Reading a nanobody interface, round by round

The target is a winged helix-turn-helix transcriptional regulator from Nitrososphaera, possibly a single domain of it: MKRDRRNFYPSLRVISKILRILLENPTITRTDLCQKAGLNYSRFLNHLDWLGQKGIIELKLDSCRVVVTLTKNGREFTMMLNQNNIR

The starting binder is a nanobody (VHH): QVQLQESGGGLVEAGGSLRLSCLGSGLAIALYSTGWFRQAPGKEREFVASISFTGGTTNYADSVKGRFTISRDNAKNTVYLQMSSLKPEDTAVYYCAGRSGINYKVWGQGTQVTVSS

Computed backbone of the complex, before any changes:
């Protein structure tokens, strides 16, 4: 059973990895995203909730499945991270 | 396309309990972080509780902490607000709302909760 919200502090490395996968996979399920990110499920959900709370991602219905997608603000945030890093 | 419908409101004595339900159309609840809000006559609508779309994160207004519990059952396409130790101050119309991104975009019609003393 999941608990009430804790003081969760995301890992920038994990956030960046999730966002790169979302750029490459515009329509991806939560399960596939978690698998591609190589995260345990609990850590993945905490980061996904954080991204949703910040308005960086949202969930949409695509062909009768629920997918994770970047918002407009999320795309801008991702591009800023890529340019400033930084890679 | 997305519709939310509240139920479970009613009249209850102080100290009592009620469970509100927010039913989504189709797969609607699975798409949203869901919030409960309430509005008493002559007052502004206020936040009560929220639950993330994964169910892993919940938030509560200070006035309801320890008394209210929000939960979700995506198989039933429903979010619940379990209210206990009710006070007359909890009397209001309760609304559920779906958040996508940073805004609550979808709202139910509301259900009346009246707590008598």
């Amino acid at each position: 059973m999941k608990r009430d919200r804790r003081n969760f502090y995301p890992s920038l490395r994990v956030i960046s990895k999730i966002l790169r996968i979302l750029l490459e996979n515009p329509t991806i399920t939560r399960t596939d995203l978690c698998q591609k990110a190589g995260l345990n499920y609990s850590r993945f959900l905490n980061h996904l909730d954080w991204l949703g709370q910040k308005g960086i991602i949202e969930l949409k219905l695509d062909s009768c499945r629920v997918v994770v997608t970047l918002t407009k603000n999320g795309r801008e945030f991702t591009m800023m991270l890529n340019q400033n890093n930084i890679r | 396309q997305v519709q939310l419908q509240e139920s479970g409101g009613g009249l209850v004595e102080a100290g009592g309990s009620l469970r509100l339900s927010c039913l989504g159309s189709g797969l609607a609840i699975a798409l949203y972080s869901t919030g409960w809000f309430r509005q008493a006559p002559g007052k502004e609508r206020e936040f009560v509780a929220s639950i993330s779309f994964t169910g892993g994160t919940t938030n509560y207004a200070d006035s309801v902490k320890g008394r209210f519990t929000i939960s979700r059952d995506n198989a039933k396409n429903t979010v619940y607000l379990q209210m206990s130790s009710l006070k007359p101050e909890d009397t209001a119309v309760y609304y559920c709302a779906g958040r996508s991104g940073i805004n609550y975009k979808v709202w139910g019609q509301g259900t009346q909760v009246t707590v008598s003393s």

The site spans a helical stretch of the target, from S42 to K54, and neighbouring strands that carry I57 to L61 and V66. It mixes greasy side chains, such as L45 and L59, with polar ones, such as D49, Q53 and E58.

All structures and binding outcomes here are computed estimates, and none has been measured. Numbering runs sequentially along each chain, not by an antibody scheme. Replacements are always in the binder, and each round modifies the running best and is compared with it.

Round 1. Suppose we claim that F53->V with T57->D would impair recognition of the target. True? In CDR2, F53 rests against target L48, G52 and L59, while T57 touches target R5 and hydrogen-bonds to D49. Prediction: true, recognition would be impaired, and the pair is dropped. No reliable bound arrangement emerges. Valine may underfill the ring's space, and aspartate may repel target D49, but their effects cannot be separated.

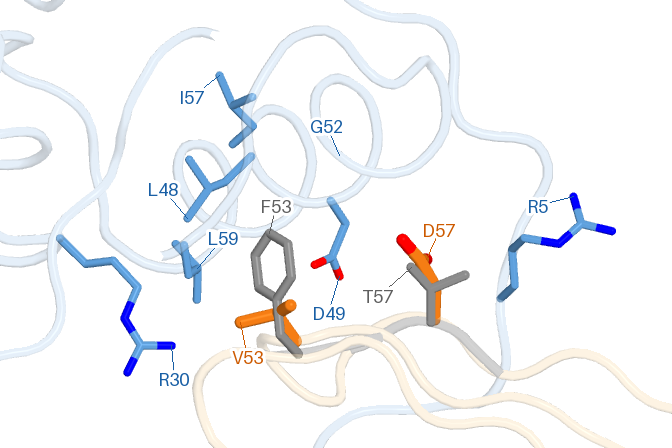
F53->V and T57->D are overlaid on the earlier pose near target R5, L48, D49 and L59, with old side chains gray, new ones orange and target residues blue. Only one of the repeated predictions is pictured each time, with dashes for its possible hydrogen bonds; the text follows the consensus of the predictions, so the two can differ.

Round 2. Is G101->T harmful or helpful? This CDR3 glycine just grazes target G52, G55, I57 and E58. Prediction: harmful, apparently, so glycine stays. The variant cannot be placed on the target with confidence. The loop may pass too close for a side chain, or need a backbone shape that glycine allows.

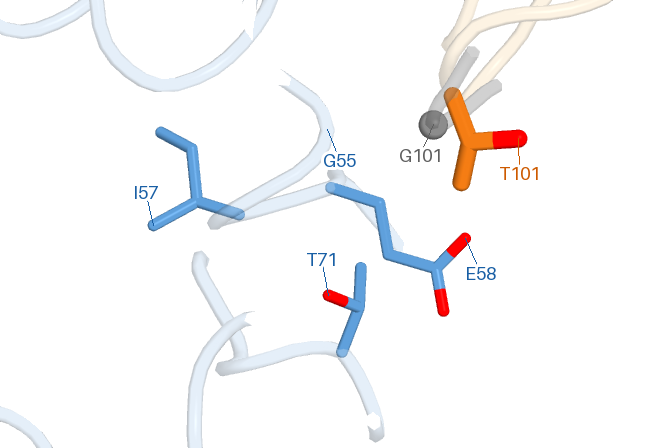
G101->T is shown with target G55, I57, E58 and T71.

Round 3. Does G56->E damage binding to the target? G56, in CDR2, makes only glancing contact with target R3 and D49. Prediction: it doesn't; binding is about stable, and the running best stands. The glutamate lies against target L45, and a backbone hydrogen bond forms with R6. There seems to be room here, though nearby target D49 may offset what an acid gains.

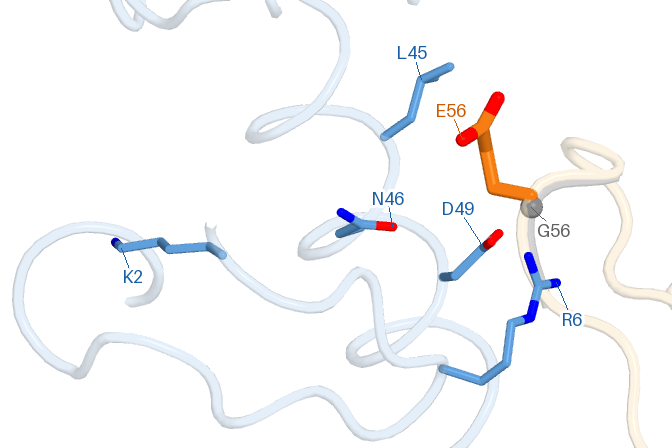
G56->E is shown with target R6, L45, N46 and D49.

Round 4. What do A30->F, T54->K and T57->E together mean for target engagement? A30, in CDR1, brushes target L59. T54 and T57 both hydrogen-bond to target D49, and they touch L45 and R5 respectively. Prediction: probably weaker engagement, so none is kept. The complex has no dependable model. Removing both hydroxyls from around D49 is a plausible cause, though the bulky phenylalanine could also contribute.

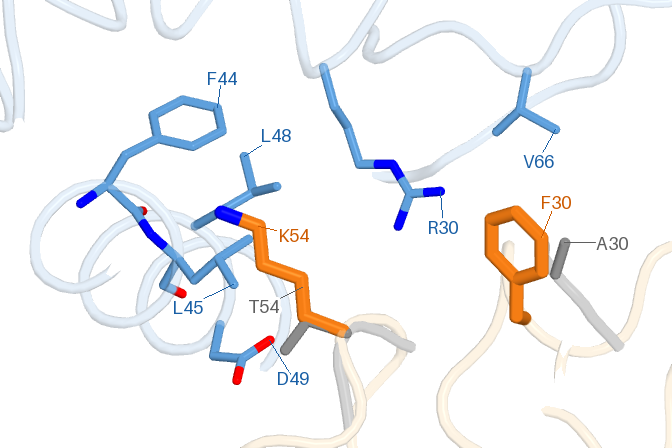
T54->K and A30->F are overlaid on the earlier pose near target L45, L48, D49 and V66.

Round 5. The claim is that L31->V would impair recognition. True? L31, in CDR1, lies across target L59, K60, L61 and V66. Prediction: not true; recognition stays about steady, and leucine remains. Valine gives up target L61 but keeps the rest, suggesting that a smaller greasy side chain covers what matters.

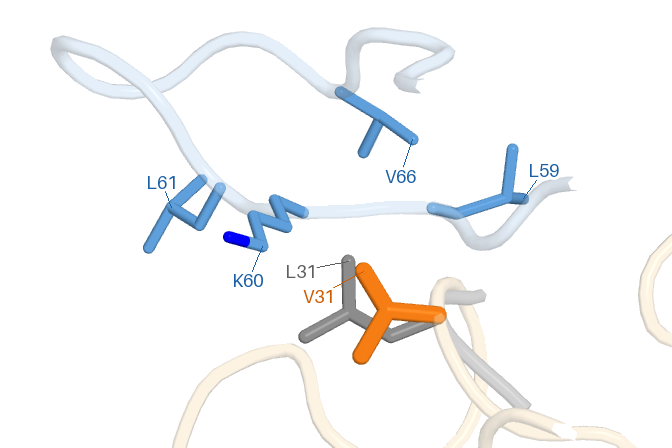
L31->V is shown with target L59, K60, L61 and V66.

Round 6. Is G55->D with R99->L harmful or helpful? Binder G55 skims target K2, while R99, in CDR3, leans on target Q53 and hydrogen-bonds to its backbone. Prediction: harmful, apparently, and both are discarded. The binder's placement becomes uncertain. Leucine cannot donate arginine's side-chain hydrogen bond, and aspartate adds bulk and charge to CDR2; either could be responsible.

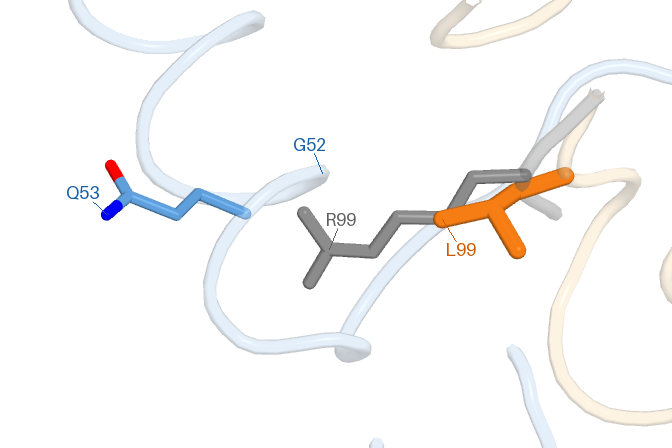
R99->L is overlaid on the earlier pose beside target G52 and Q53.

Round 7. Does G56->R damage binding? The glycine still only brushes target R3 and D49. Prediction: it doesn't; binding improves, and R56 joins the running best. Arginine lies along target L45 and hydrogen-bonds to S42 and N46. Glutamate also reached L45 without a gain, so the benefit likely comes from arginine's hydrogen-bonding tip, perhaps helped by positive charge near D49.

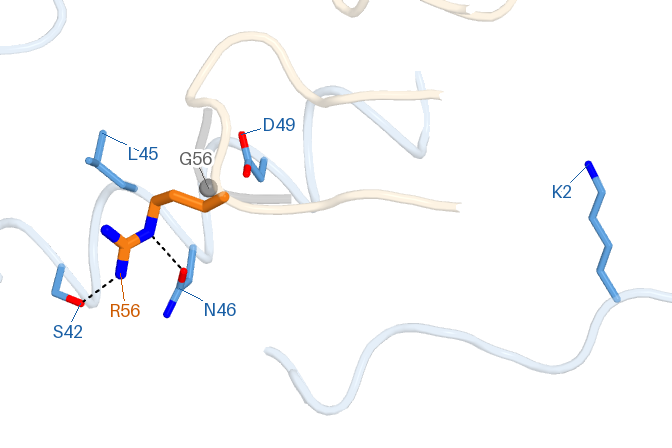
G56->R is shown with target S42, L45, N46 and D49.

Round 8. How do R56->W, R99->F and G101->D affect engagement? R56 holds target S42, L45 and N46, R99 bonds to the backbone of target Q53, and G101 grazes the target around G55 and E58. Prediction: probably much weaker engagement, so all are dropped. No trustworthy complex results. Both arginines' hydrogen-bonding tips are gone and an acid is introduced near target E58, leaving several suspects.

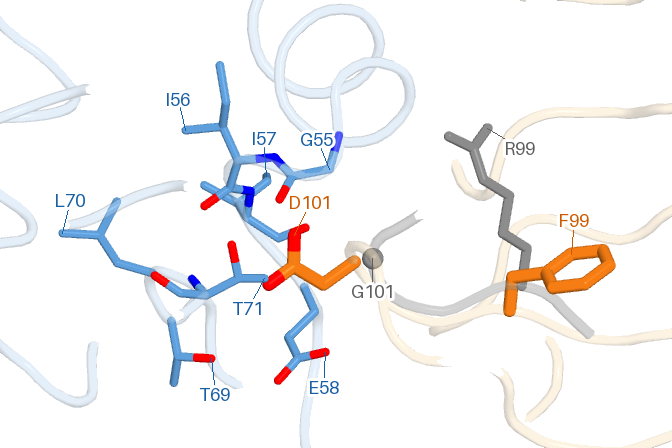
G101->D and R99->F are overlaid on the earlier pose near target G55, I57, E58 and T71.

Round 9. Someone says F53->D with S100->T would impair recognition. True? F53 covers target L48, G52 and L59, and S100, in CDR3, hydrogen-bonds to target E58. Prediction: true, recognition would be severely impaired, and the running best stands. The binder finds no convincing position. Threonine retains a hydroxyl, so putting a charge against leucines seems the likelier problem, although neither replacement is tested alone.

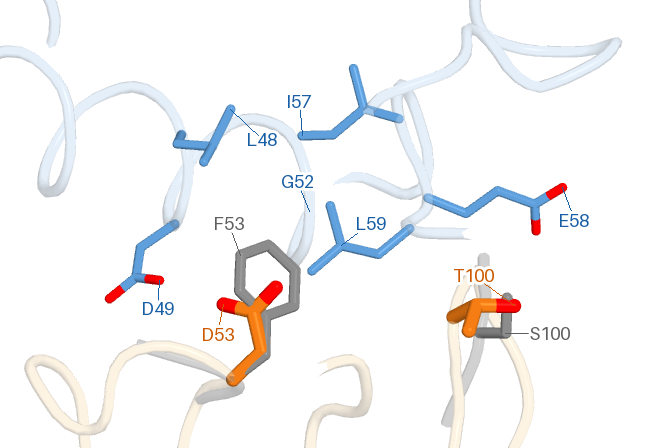
F53->D and S100->T are overlaid on the earlier pose near target L48, G52, E58 and L59.

Round 10. Is A30->G with T57->I harmful or helpful? A30 has slight contact with target L59, while T57 now hydrogen-bonds to target D49 and touches Q53. Prediction: helpful, apparently, and both are carried forward. G30 still just brushes L59. The isoleucine gives up the hydrogen bond but nestles against target D49, W50 and Q53. Binder S33 gains a bond to Q53, and S52 packs against D49 and Q53, while F53 leaves target L48 and R56 releases S42. Greasy packing against the target's tryptophan may explain the gain, but the credit belongs to the pair.

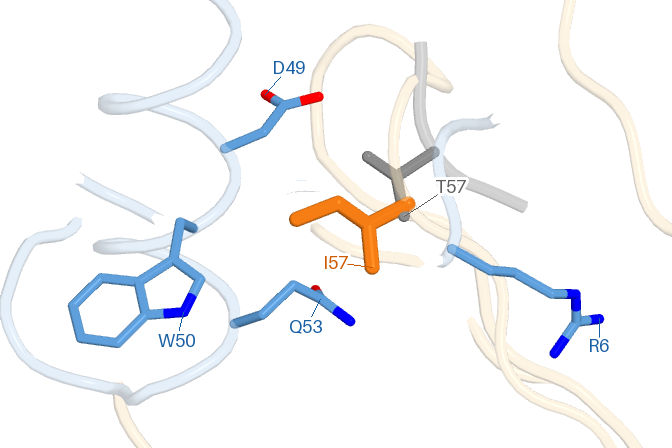
T57->I is shown with target R6, D49, W50 and Q53.

Round 11. Do S52->M and T58->V damage binding? In CDR2, S52 hydrogen-bonds to target D49 and packs against it and Q53, while T58 skims target R6. Prediction: they do; binding suffers, and neither is kept. Methionine keeps the packing without the hydrogen bond, and valine makes no lasting contact. Binder T54 and F53 pick up target L45 and L48, but the S33 bond to Q53 and the R56 bond to N46 disappear. A small hydroxyl probably suits this spot beside D49 better.

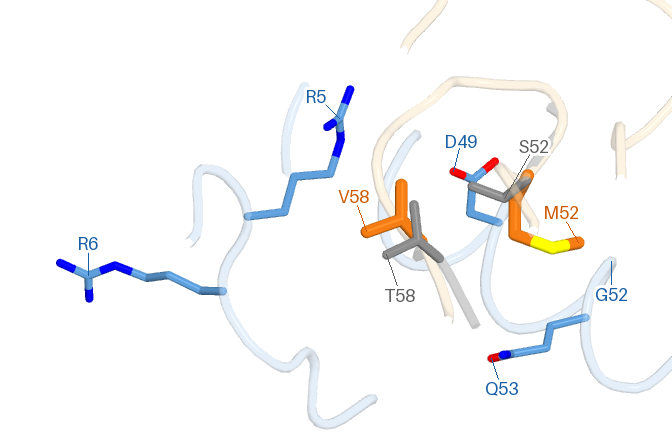
S52->M and T58->V are shown with target R6, D49, G52 and Q53.

Round 12. What is the consequence of L31->V with R56->S for engagement? L31 now sits on target L59 and V66. R56 lies along target L45, N46 and D49, bonding to N46 and, through its backbone, to D49. Prediction: probably much weaker engagement, so the pair is rejected. Valine keeps leucine's contacts, but serine hardly reaches N46 and D49, and binder I57 loses target W50. Since L31->V alone was neutral earlier, losing arginine is the likely cause.

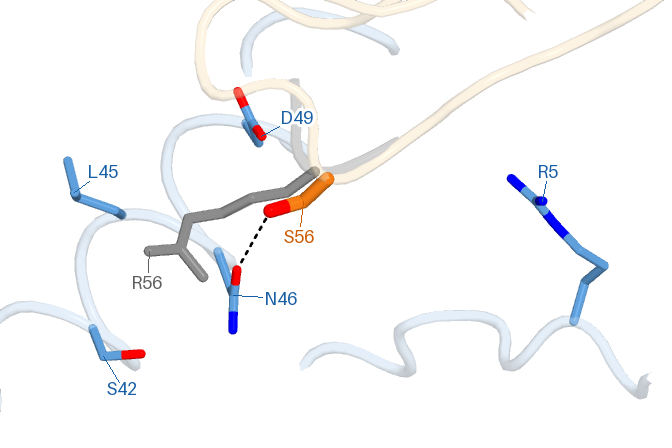
R56->S is shown with target S42, L45, N46 and D49.

Round 13. Consider the statement that S50->Q would impair recognition. True? S50, in CDR2, only just reaches target Q53. Prediction: not true; recognition stays about steady, and the replacement is not adopted. Glutamine hydrogen-bonds to Q53, while binder I57 loses target W50. The gain and loss may cancel.

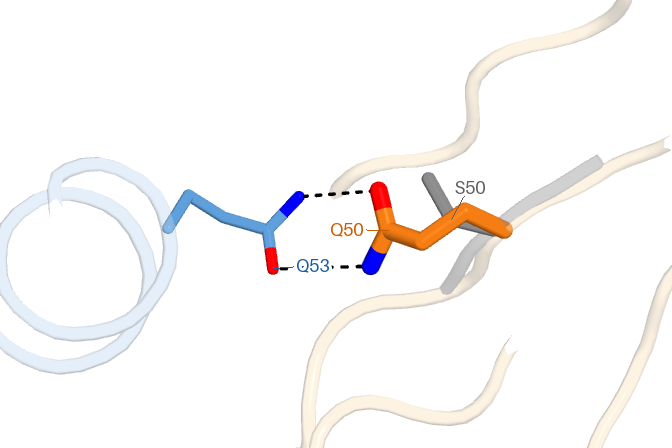
S50->Q is shown with target Q53.

Round 14. Is L31->D with I102->S harmful or helpful? L31 covers target L59 and V66, and I102, in CDR3, lightly touches target G55 and N73. Prediction: very harmful, apparently, so both are dropped. The model offers no credible binding position. Aspartate is a poor partner for a greasy patch, though serine could also unsettle CDR3.

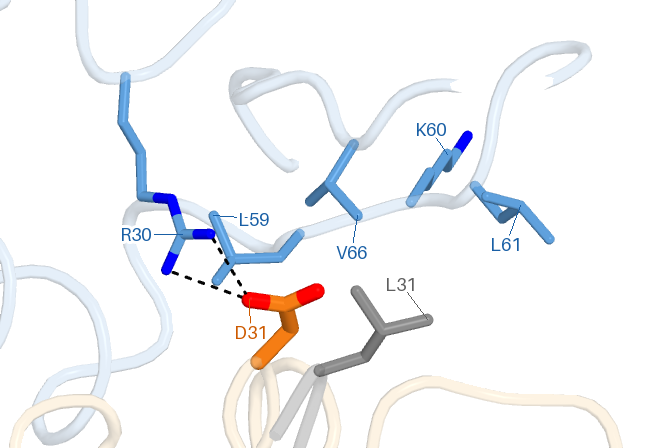
L31->D is shown with target L59, K60, L61 and V66.

Round 15. Does R56->W on its own damage binding? Arginine runs past target L45, N46 and D49, with hydrogen bonds to the latter two. Prediction: it does; binding suffers badly, and R56 stays. Tryptophan makes only faint contact with N46 and D49, although binder F53 regains target L48. Bulk is apparently no substitute for a flexible chain with a charged, hydrogen-bonding end.

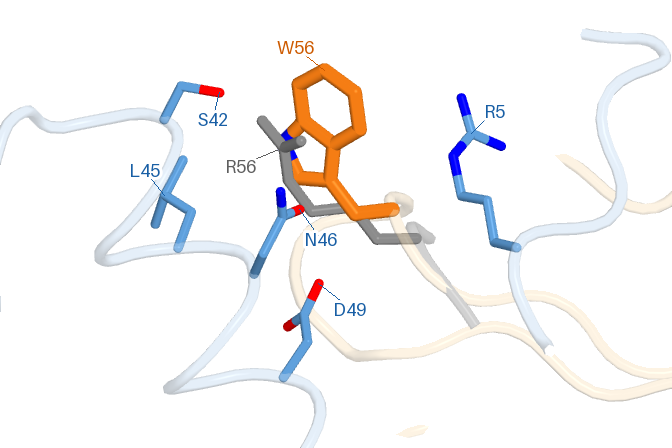
R56->W is shown with target S42, L45, N46 and D49.

Round 16. What do L31->I, S50->W and T54->S do to engagement? L31 rests on target L59 and V66, S50 grazes target Q53, and T54 packs against target D49, bonding to it through side chain and backbone. Prediction: probably stronger engagement, and all enter the running best. I31 keeps the same partners, the new tryptophan lies against Q53, and S54 preserves the bonds to D49. Binder G55 adds a backbone bond to D49, while S33 and S52 let go of Q53. The smaller serine may let the loop close around D49, but no replacement can be credited individually.

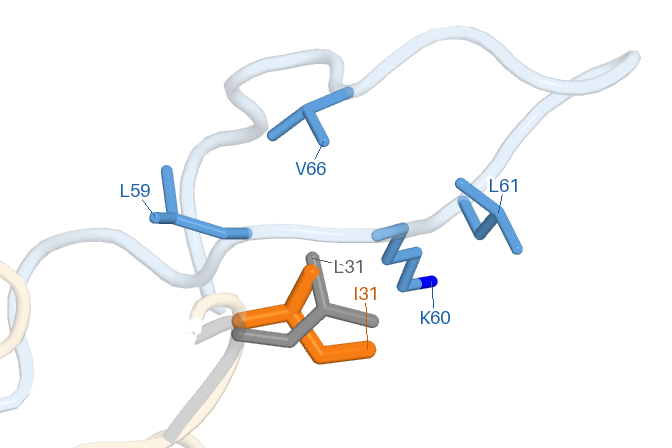
L31->I is shown with target L59, K60, L61 and V66.

Round 17. The claim is that G55->T would impair recognition. True? Binder G55 hydrogen-bonds to target D49 through its backbone. Prediction: true, recognition would be greatly impaired, so glycine stays. Threonine has no stable contact with the target. Binder F53 shifts from target I57 to L48, and binder I57 loses target W50. A branched side chain probably distorts the turn that presents the backbone to D49.

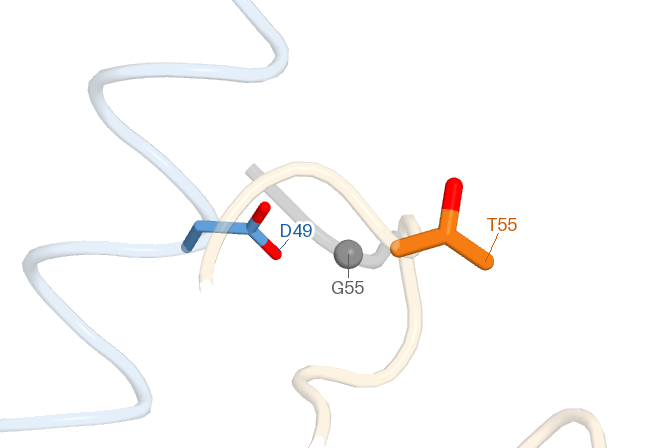
G55->T is shown with target D49.

Round 18. Is I31->F harmful or helpful? I31 sits against target L59 and V66. Prediction: harmful, apparently, and isoleucine stays. Phenylalanine keeps those contacts and adds target L61, but the backbone bond from binder G55 to target D49 is lost. The larger ring may nudge the binder out of position, so touching more of the target need not help.

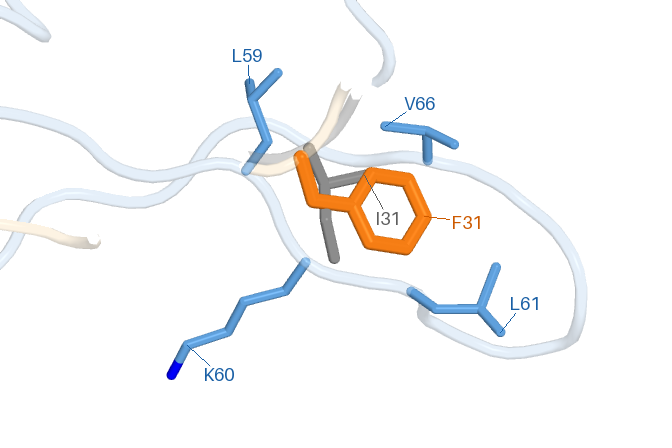
I31->F is shown with target L59, K60, L61 and V66.

The overall best design comes from round 16 and carries A30->G, L31->I, S50->W, T54->S, G56->R and T57->I. It has a confidently modelled interface and is predicted to bind far better than the start: QVQLQESGGGLVEAGGSLRLSCLGSGLAIGIYSTGWFRQAPGKEREFVAWISFSGRITNYADSVKGRFTISRDNAKNTVYLQMSSLKPEDTAVYYCAGRSGINYKVWGQGTQVTVSS

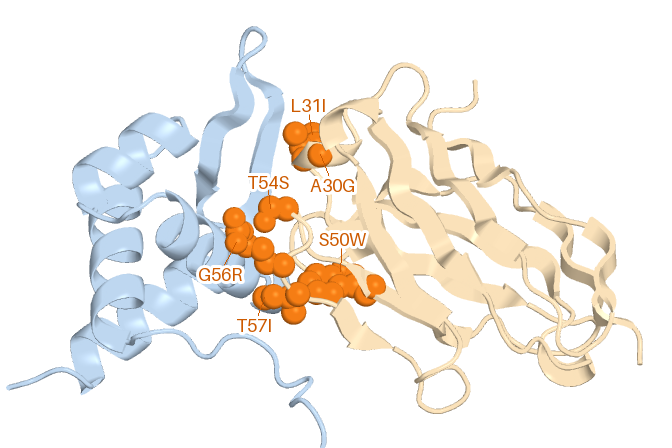
The whole final complex is shown with the target pale blue, the binder pale orange and side chains that differ from the start as orange spheres.

What does this target want from a binder? The predictions favor a CDR2 that surrounds target D49, with small hydroxyl side chains at binder 52 and 54 and glycine at 55. They favor arginine at 56, lying along target L45 and bonding to S42 and N46. Greasy contacts flank this polar centre: a medium aliphatic side chain at binder 31 on target L59 and V66, phenylalanine at 53 on target G52, I57 and L59, and isoleucine at 57 against target W50. The binder's own W50 covers target Q53. In CDR3, R99 bonds to the target backbone at G52 and Q53, and S100 bonds to target E58. Of these preferences, those at 31, 55 and 56 have support from single replacements; the others rest mainly on combined replacements and modelled contacts.

The predictions disfavor threonine in place of binder G55 or G101, phenylalanine at 31, and serine or tryptophan in place of R56. Less directly, they warn against acids at binder 31, 53 and 57, and against removing the hydroxyls at 52 and 54 that meet target D49.